# Nanobody variants against the chaperone NapD

This site on NapD, a chaperone from Oxalobacteraceae, poses a problem of mixed chemistry. Its helices and loops present leucines, alanines and prolines alongside polar side chains and backbone groups. A binder has to cover the greasy surface without crowding it or stranding polar groups away from water.

The target sequence is: MLPPSVARSAQDDTDIHIAGLIVHASRTELAAVRSHIALLPKAIVHAADADGRMVVTLETDSSQRALDCMDALRALPGVLNVALVYQHAEPAAAMDEEVE

The starting nanobody is: QVQLQESGGGLVQAGGSLRLSCTTSGFTFSDYIFSWFRQAPGEEREFVGAIVGGSGRTDYADSVKGRFTISRDNAKNTFYLQMNSLKTEDTAVYYCAASDIRHFLYPRGSFYVYWGQGTQVTVSS

Predicted complex (target, then binder):
Amino acid sequence: MLPPSVARSAQDDTDIHIAGLIVHASRTELAAVRSHIALLPKAIVHAADADGRMVVTLETDSSQRALDCMDALRALPGVLNVALVYQHAEPAAAMDEEVE
Amino acid sequence: QVQLQESGGGLVQAGGSLRLSCTTSGFTFSDYIFSWFRQAPGEEREFVGAIVGGSGRTDYADSVKGRFTISRDNAKNTFYLQMNSLKTEDTAVYYCAASDIRHFLYPRGSFYVYWGQGTQVTVSS
Repeated sequence: MLPPSVARSAQDDTDIHIAGLIVHASRTELAAVRSHIALLPKAIVHAADADGRMVVTLETDSSQRALDCMDALRALPGVLNVALVYQHAEPAAAMDEEVE
Repeated sequence: QVQLQESGGGLVQAGGSLRLSCTTSGFTFSDYIFSWFRQAPGEEREFVGAIVGGSGRTDYADSVKGRFTISRDNAKNTFYLQMNSLKTEDTAVYYCAASDIRHFLYPRGSFYVYWGQGTQVTVSS
């Protein structure tokens, strides 16, 4: 019997990790938080709504790094919540070879 | 020890221009995002714009886009807010701030936001 979830091996030192987040900011601080995140290296704000929720991706070098970055985001003035909604890892070489 | 000091505030007619400066000491610019905020009497603090100390990338609040520009002079450890086409609604105390981004750059970075003391801008009609 094969173990469940056997598809992952933990040889990830060369992988690029993408974390998808929902960041919720207060209405009064939304512009500051959105701008701060958009200006961070390797962070992208994909969408933001009027309720102060933002869809954010982080490119990091590990899953633990993504969690540490979430704690830093929670410390920004006006951030009410940060939730991790997905993580994904890719080999770094595949990112560079995308032709189309 | 780190310090931020605003200067260049004053009285200006609507339609006019003013340049604010934020002089910094004790900062390695590439480790910070530098920002301008403003607060009018009886109102909450409002974000104006920001610049990444290392790369110089900028972003602005919608209310000032096209009228205000942030720039930096790394040799003088100073960043600026150029305000053009001023309106009476721009009247406020303007603050500069520095947000530590080392936690996003390094595994064990600290996270702090440092604030200046503010400079008054008054736009008369």

Every complex here is a computer model, and every outcome is predicted rather than measured. Residues are numbered sequentially along each chain, not by an antibody scheme. Each variant is made from the template, meaning the best design so far.

Variant 1. Q: How does R57W+D59T+F111L compare with the template in affinity? A: It is predicted to fall far short. In the template, R57 in CDR2 hydrogen-bonds to the backbone of target A38 and L39, D59 bonds to target S35, and F111 in CDR3 rests on target A75. The variant cannot be placed reliably on NapD, so contacts cannot show which mutation is responsible.

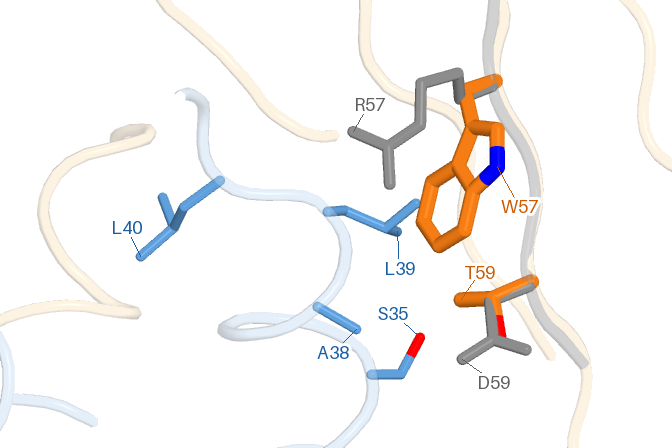
R57W+D59T laid onto the template's pose near target S35, A38, L39 and L40, with old side chains gray, new ones orange and target residues blue. Dashes in these pictures mark polar contacts in a single prediction; some don't hold up in repeat predictions, and the text doesn't count them.

Variant 2. Q: Does V52N+P107W favor binding or disfavor it? A: It strongly favors it in the prediction. In CDR2, V52 only lies against target L39, whereas the amide of N52 hydrogen-bonds to that residue's backbone. In CDR3, P107 grazes target R65, while the larger W107 lies against it and bonds to target D61. Backbone bonds from binder H103 and F104 to target R65 are lost. Either mutation could supply the gain, and both enter the template.

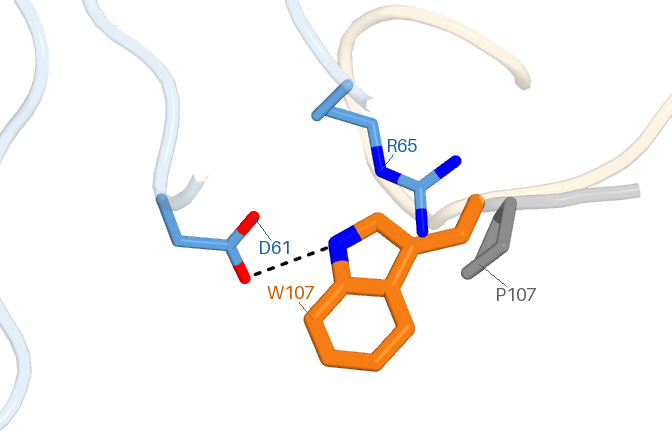
P107W beside target D61 and R65.

Variant 3. Q: Is A50P+I51T+S99Y+I101P a stronger binder than the template? A: No, it is predicted to be much weaker. Binder A50, I51 and S99 hardly reach NapD, while I101 meets target L40. No dependable complex emerges for the variant. Two prolines may distort the binder's backbone, or tyrosine may be too bulky near target H36, but neither idea is tested alone.

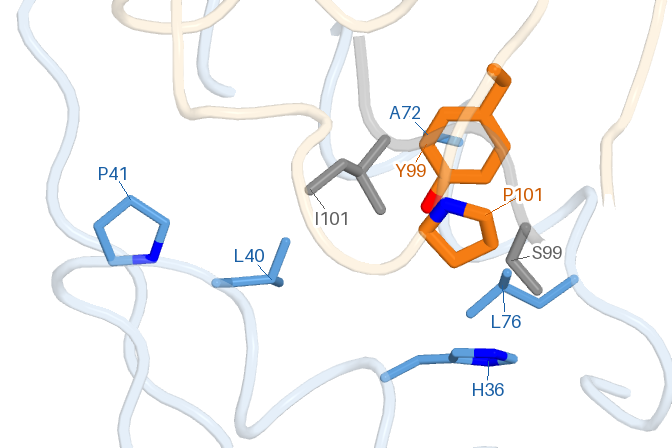
S99Y+I101P with target H36, L40, P41, A72 and L76.

Variant 4. Q: Is T58S+S99L+F111V an improvement over the template? A: Yes, a predicted improvement. In CDR3, S99 scarcely reaches target H36, but L99 contacts both H36 and L76. The smaller V111 keeps target A72 and A75 and trades D71 for L76. Binder S58, like the threonine before it, only skims target L39. Hydrogen bonds also appear from binder S35 to target H36 and from binder H103 to the backbone of target D68. Better nonpolar cover of target L76 plausibly helps, and all three mutations are carried forward.

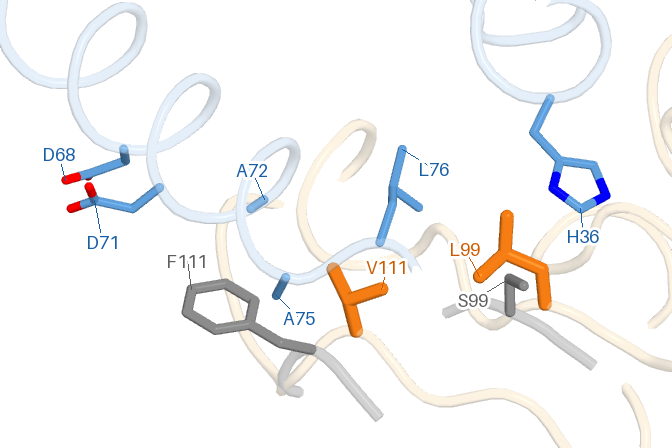
S99L+F111V with target H36, D68, D71, A72, A75 and L76.

Variant 5. Q: What is the likely effect of I101H+F104M? A: Likely a loss in predicted binding. The ring of F104 in CDR3 sits among target L40, C69, A72 and L73. Methionine reaches target L76 but gives up C69 and L73, while H101 keeps target L40 and adds P41. A flexible chain may fill this hydrophobic patch less well than a flat ring, though the histidine may also cost something.

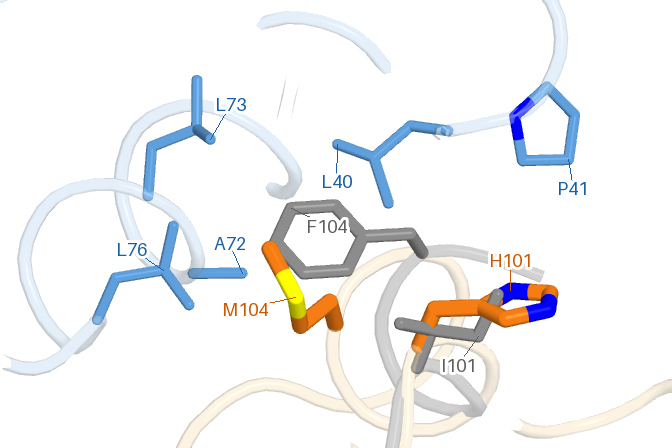
I101H+F104M, with the old binder laid onto the new pose, near target L40, P41, A72, L73 and L76.

Variant 6. Q: How does the affinity of D59N+F104L+L105Y compare with the template's? A: It is computed to be far lower. Neutral N59 still bonds to target S35 but loses the aspartate's salt bridge to target R34. L104 no longer reaches target L73. Y105 keeps leucine's contact with target P41 and adds a backbone bond to target R65, which apparently cannot offset the lost charge, the lost ring or both.

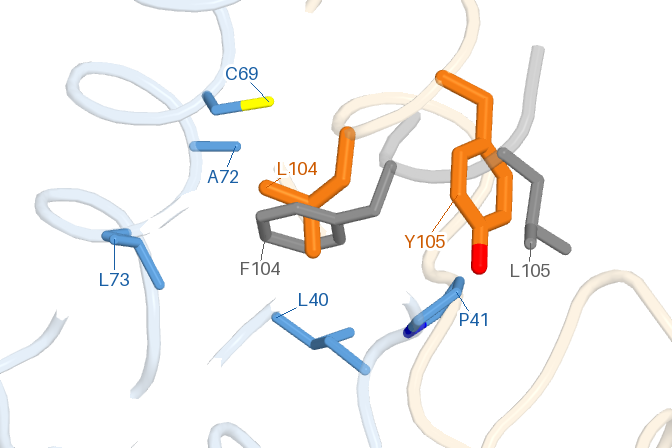
F104L+L105Y with target L40, P41, C69, A72 and L73.

Variant 7. Q: Does L105Y+W107T+V111S favor binding or disfavor it? A: It disfavors it in the model. Y105 gains hydrogen bonds to target P41 and R65, but T107 largely gives up tryptophan's contacts with target T60, R65 and C69. S111 only brushes target A72, where valine covers A72, A75 and L76. The new bonds seem not to repay the reduced packing across CDR3.

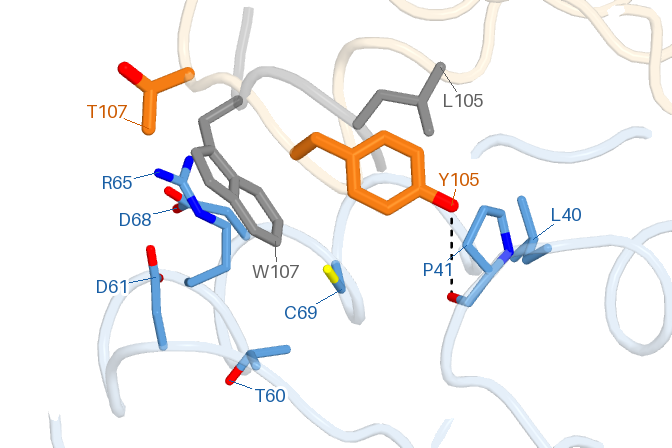
L105Y+W107T with target P41, T60, R65, C69 and their neighbors.

Variant 8. Q: Is I33A+W107T+V111S+V113N a stronger binder than the template? A: No, it is expected to be far weaker. In the template, I33 in CDR1 covers target H36 and L39, W107 and V111 lie along the target helix bearing R65 and A72, and V113 meets target P77. All four become smaller or more polar, and the variant has no trustworthy placement. The combined loss of nonpolar surface is a plausible cause.

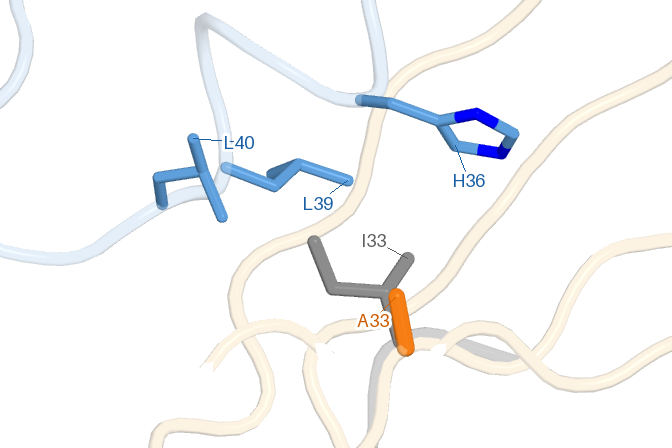
I33A laid onto the template's pose near target H36, L39 and L40.

Variant 9. Q: Is R57K+I101Q+F104V an improvement over the template? A: No, it is a large predicted step backward. Of phenylalanine's partners, the short V104 retains only target L40. Polar Q101 hardly meets that leucine, against which I101 sits. K57 stays on target L39 but loses the bond to the backbone of A38. Thinner hydrophobic packing by CDR3 probably contributes.

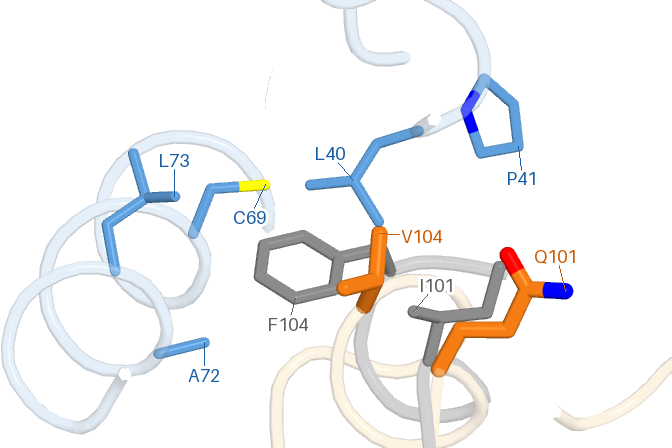
I101Q+F104V with target L40, P41, C69, A72 and L73.

Variant 10. Q: What is the likely effect of N52F+R57Y? A: Likely a large loss in modelled binding. F52 touches target P41, but its ring cannot replace asparagine's bond to the backbone of target L39. Y57 loses arginine's bond to target A38 and only grazes L39. The whole binder shifts, taking D59 off target L39 and V111 off target L76. The two rings together may not fit this stretch.

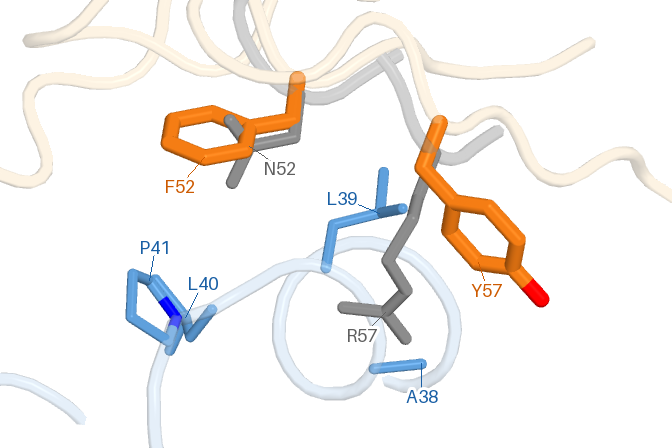
N52F+R57Y with target A38, L39, L40 and P41.

Variant 11. Q: How does I33T+R57M+S58L+V111L compare with the template in affinity? A: It falls far short in the prediction. In the template, I33 and R57 both lean on target L39, S58 lies just beside it, and V111 fits against target A72, A75 and L76. The mutations thus disturb both sides of the site, but the variant's position is too uncertain to reveal new contacts or a cause.

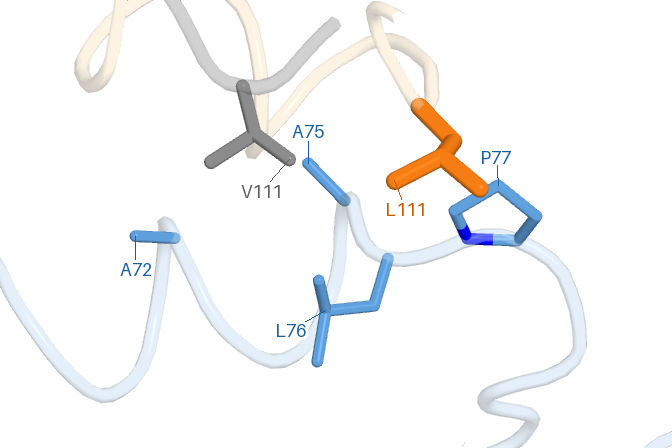
V111L laid onto the template's pose near target A72, A75, L76 and P77.

Variant 12. Q: Does W107R+V111S+V113Q favor binding or disfavor it? A: Neither, the prediction suggests, so the template stays. R107 largely loses tryptophan's contacts with target T60, R65 and C69, and Q113 draws back from target P77. This time S111 keeps target A75 and L76 and bonds to the backbone of A72, while binder F104 gains target L76 and a backbone bond to R65. Gains may balance losses, and the tryptophan looks dispensable.

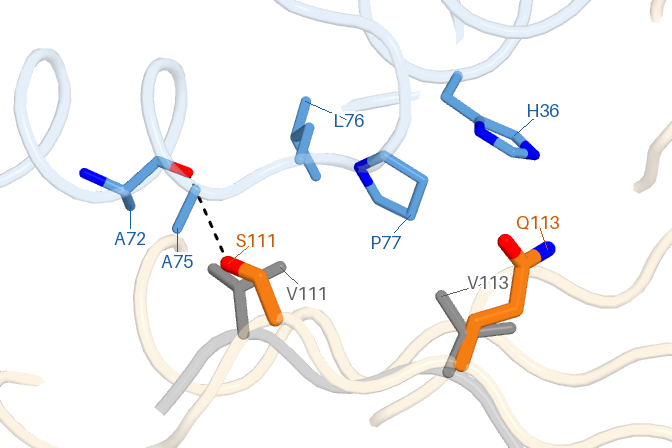
V111S+V113Q with target H36, A72, A75, L76 and P77.

Variant 13. Q: Is I33M+R57W a stronger binder than the template? A: No, it is computed to be much weaker. M33 keeps target H36 and L39 and even adds L40. W57 loses the bond to target A38 and most contact with L39. Farther away, W107 leaves target C69 and V111 leaves target L76. The new shapes may unseat CDR3, but the local contacts do not settle the cause.

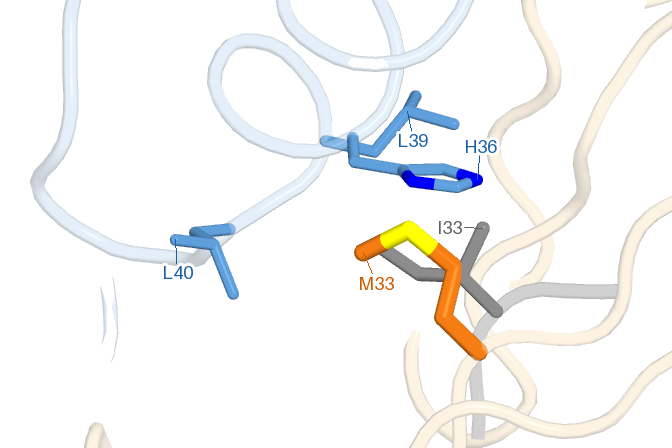
I33M with target H36, L39 and L40.

Variant 14. Q: Is F104L+L105G an improvement over the template? A: No, it is a predicted step backward. L104 holds target L40 but loses C69, A72 and L73. G105 has no side chain to replace leucine against target P41 and may loosen the loop. Each variant that replaces F104 fares worse, suggesting that the ring matters, although none changes it alone.

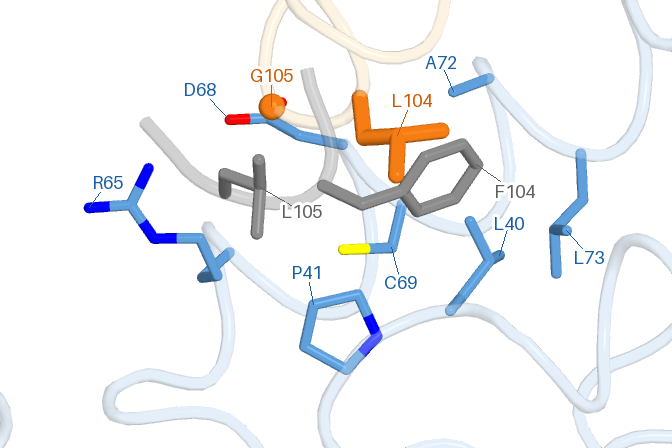
F104L+L105G with target L40, P41, C69, A72, L73 and their neighbors.

Variant 15. Q: What is the likely effect of R57F+H103P+W107P+V113Q? A: Likely a gain in predicted binding. P103 exchanges histidine's contacts with target D68 and A72 for a backbone bond to target R65. Q113 keeps target P77, and binder F104 adds target L76. Yet F57 loses the bond to target A38 and only skims L39, while P107 gives up tryptophan's packing. Contacts explain the gain poorly, though the prolines may stiffen CDR3 in a useful shape. This variant becomes the template.

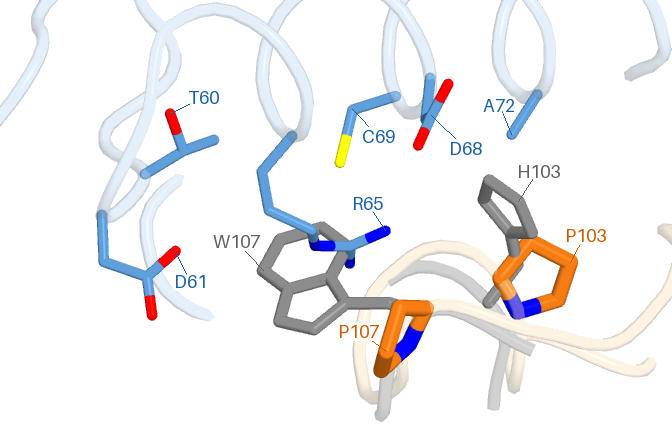
H103P+W107P with target T60, D61, R65, D68, C69 and A72.

Variant 16. Q: How does the affinity of I51M+L105M+Q113L compare with the template's? A: It is predicted to be far lower. The mutated positions keep their partners: M51 remains at the fringe of target L39, M105 on target P41 and L113 on target P77. Elsewhere, CDR1 and the framework gain contacts, but F104 loses target L76 and V111 loses target A75 and L76. The damage may therefore be indirect.

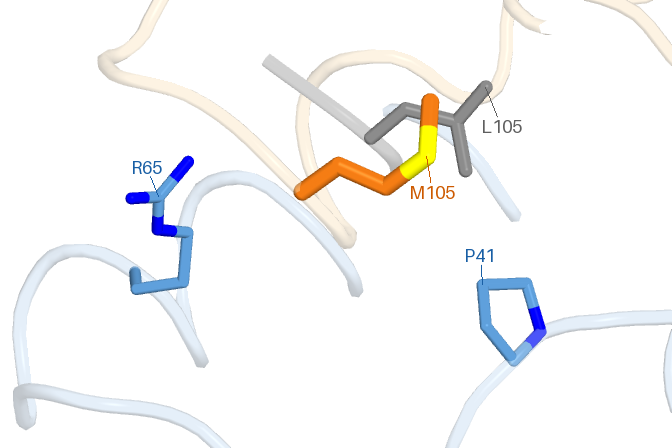
L105M with target P41 and R65.

Variant 17. Q: Does N52F+L99Y+V111I+Q113S favor binding or disfavor it? A: It strongly disfavors it in the prediction. In the template, N52 bonds to the backbone of target L39, while L99, V111 and Q113 gather around target L76 and P77. Modelling yields no convincing complex for the variant. Losing the amide and enlarging two closely fitted side chains are possible causes.

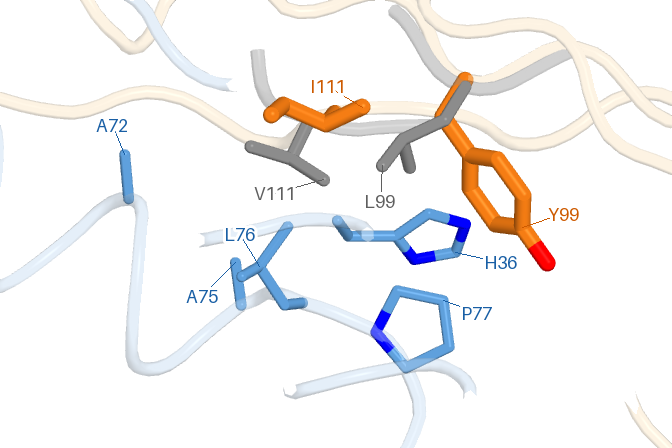
L99Y+V111I laid onto the template's pose near target H36, A72, A75, L76 and P77.

The best design overall is variant 15, which is predicted to bind far better than the start. It carries V52N+R57F+T58S+S99L+H103P+F111V+V113Q, with position 107 back at its original proline.

Its sequence is: QVQLQESGGGLVQAGGSLRLSCTTSGFTFSDYIFSWFRQAPGEEREFVGAINGGSGFSDYADSVKGRFTISRDNAKNTFYLQMNSLKTEDTAVYYCAALDIRPFLYPRGSVYQYWGQGTQVTVSS

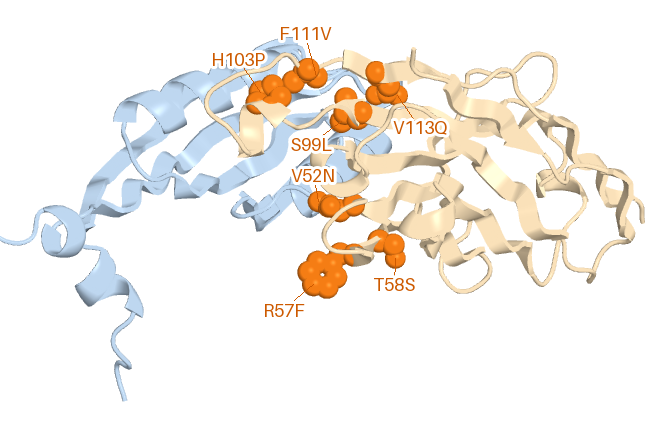
The final complex, with the target pale blue, the binder pale orange and side chains that differ from the start as orange spheres.

The predictions favor a hydrophobic center built from CDR3. It has an aromatic F104 among target L40, C69, A72, L73 and L76, with aliphatic I101 and L105 on target L40 and P41. L99 and a compact V111 close around target L76, while the backbones of binder P103 and Y106 bond to target R65.

Along the target helix bearing H36 and L39, they favor nonpolar I33 and framework F37 and F47, together with short polar side chains. Binder N52 bonds to the backbone of target L39, binder D59 to target S35, and binder S35 to target H36. Neither arginine at binder position 57 nor tryptophan at 107 appears essential.

Because the mutations come in groups, advice on any single position is an inference. With that caution, the predictions argue against removing the binder's ring at 104, placing large rings at 52 or 99, replacing isoleucine at 33 or 101 or aspartate at 59, and making changes that pull CDR3 away from target L76.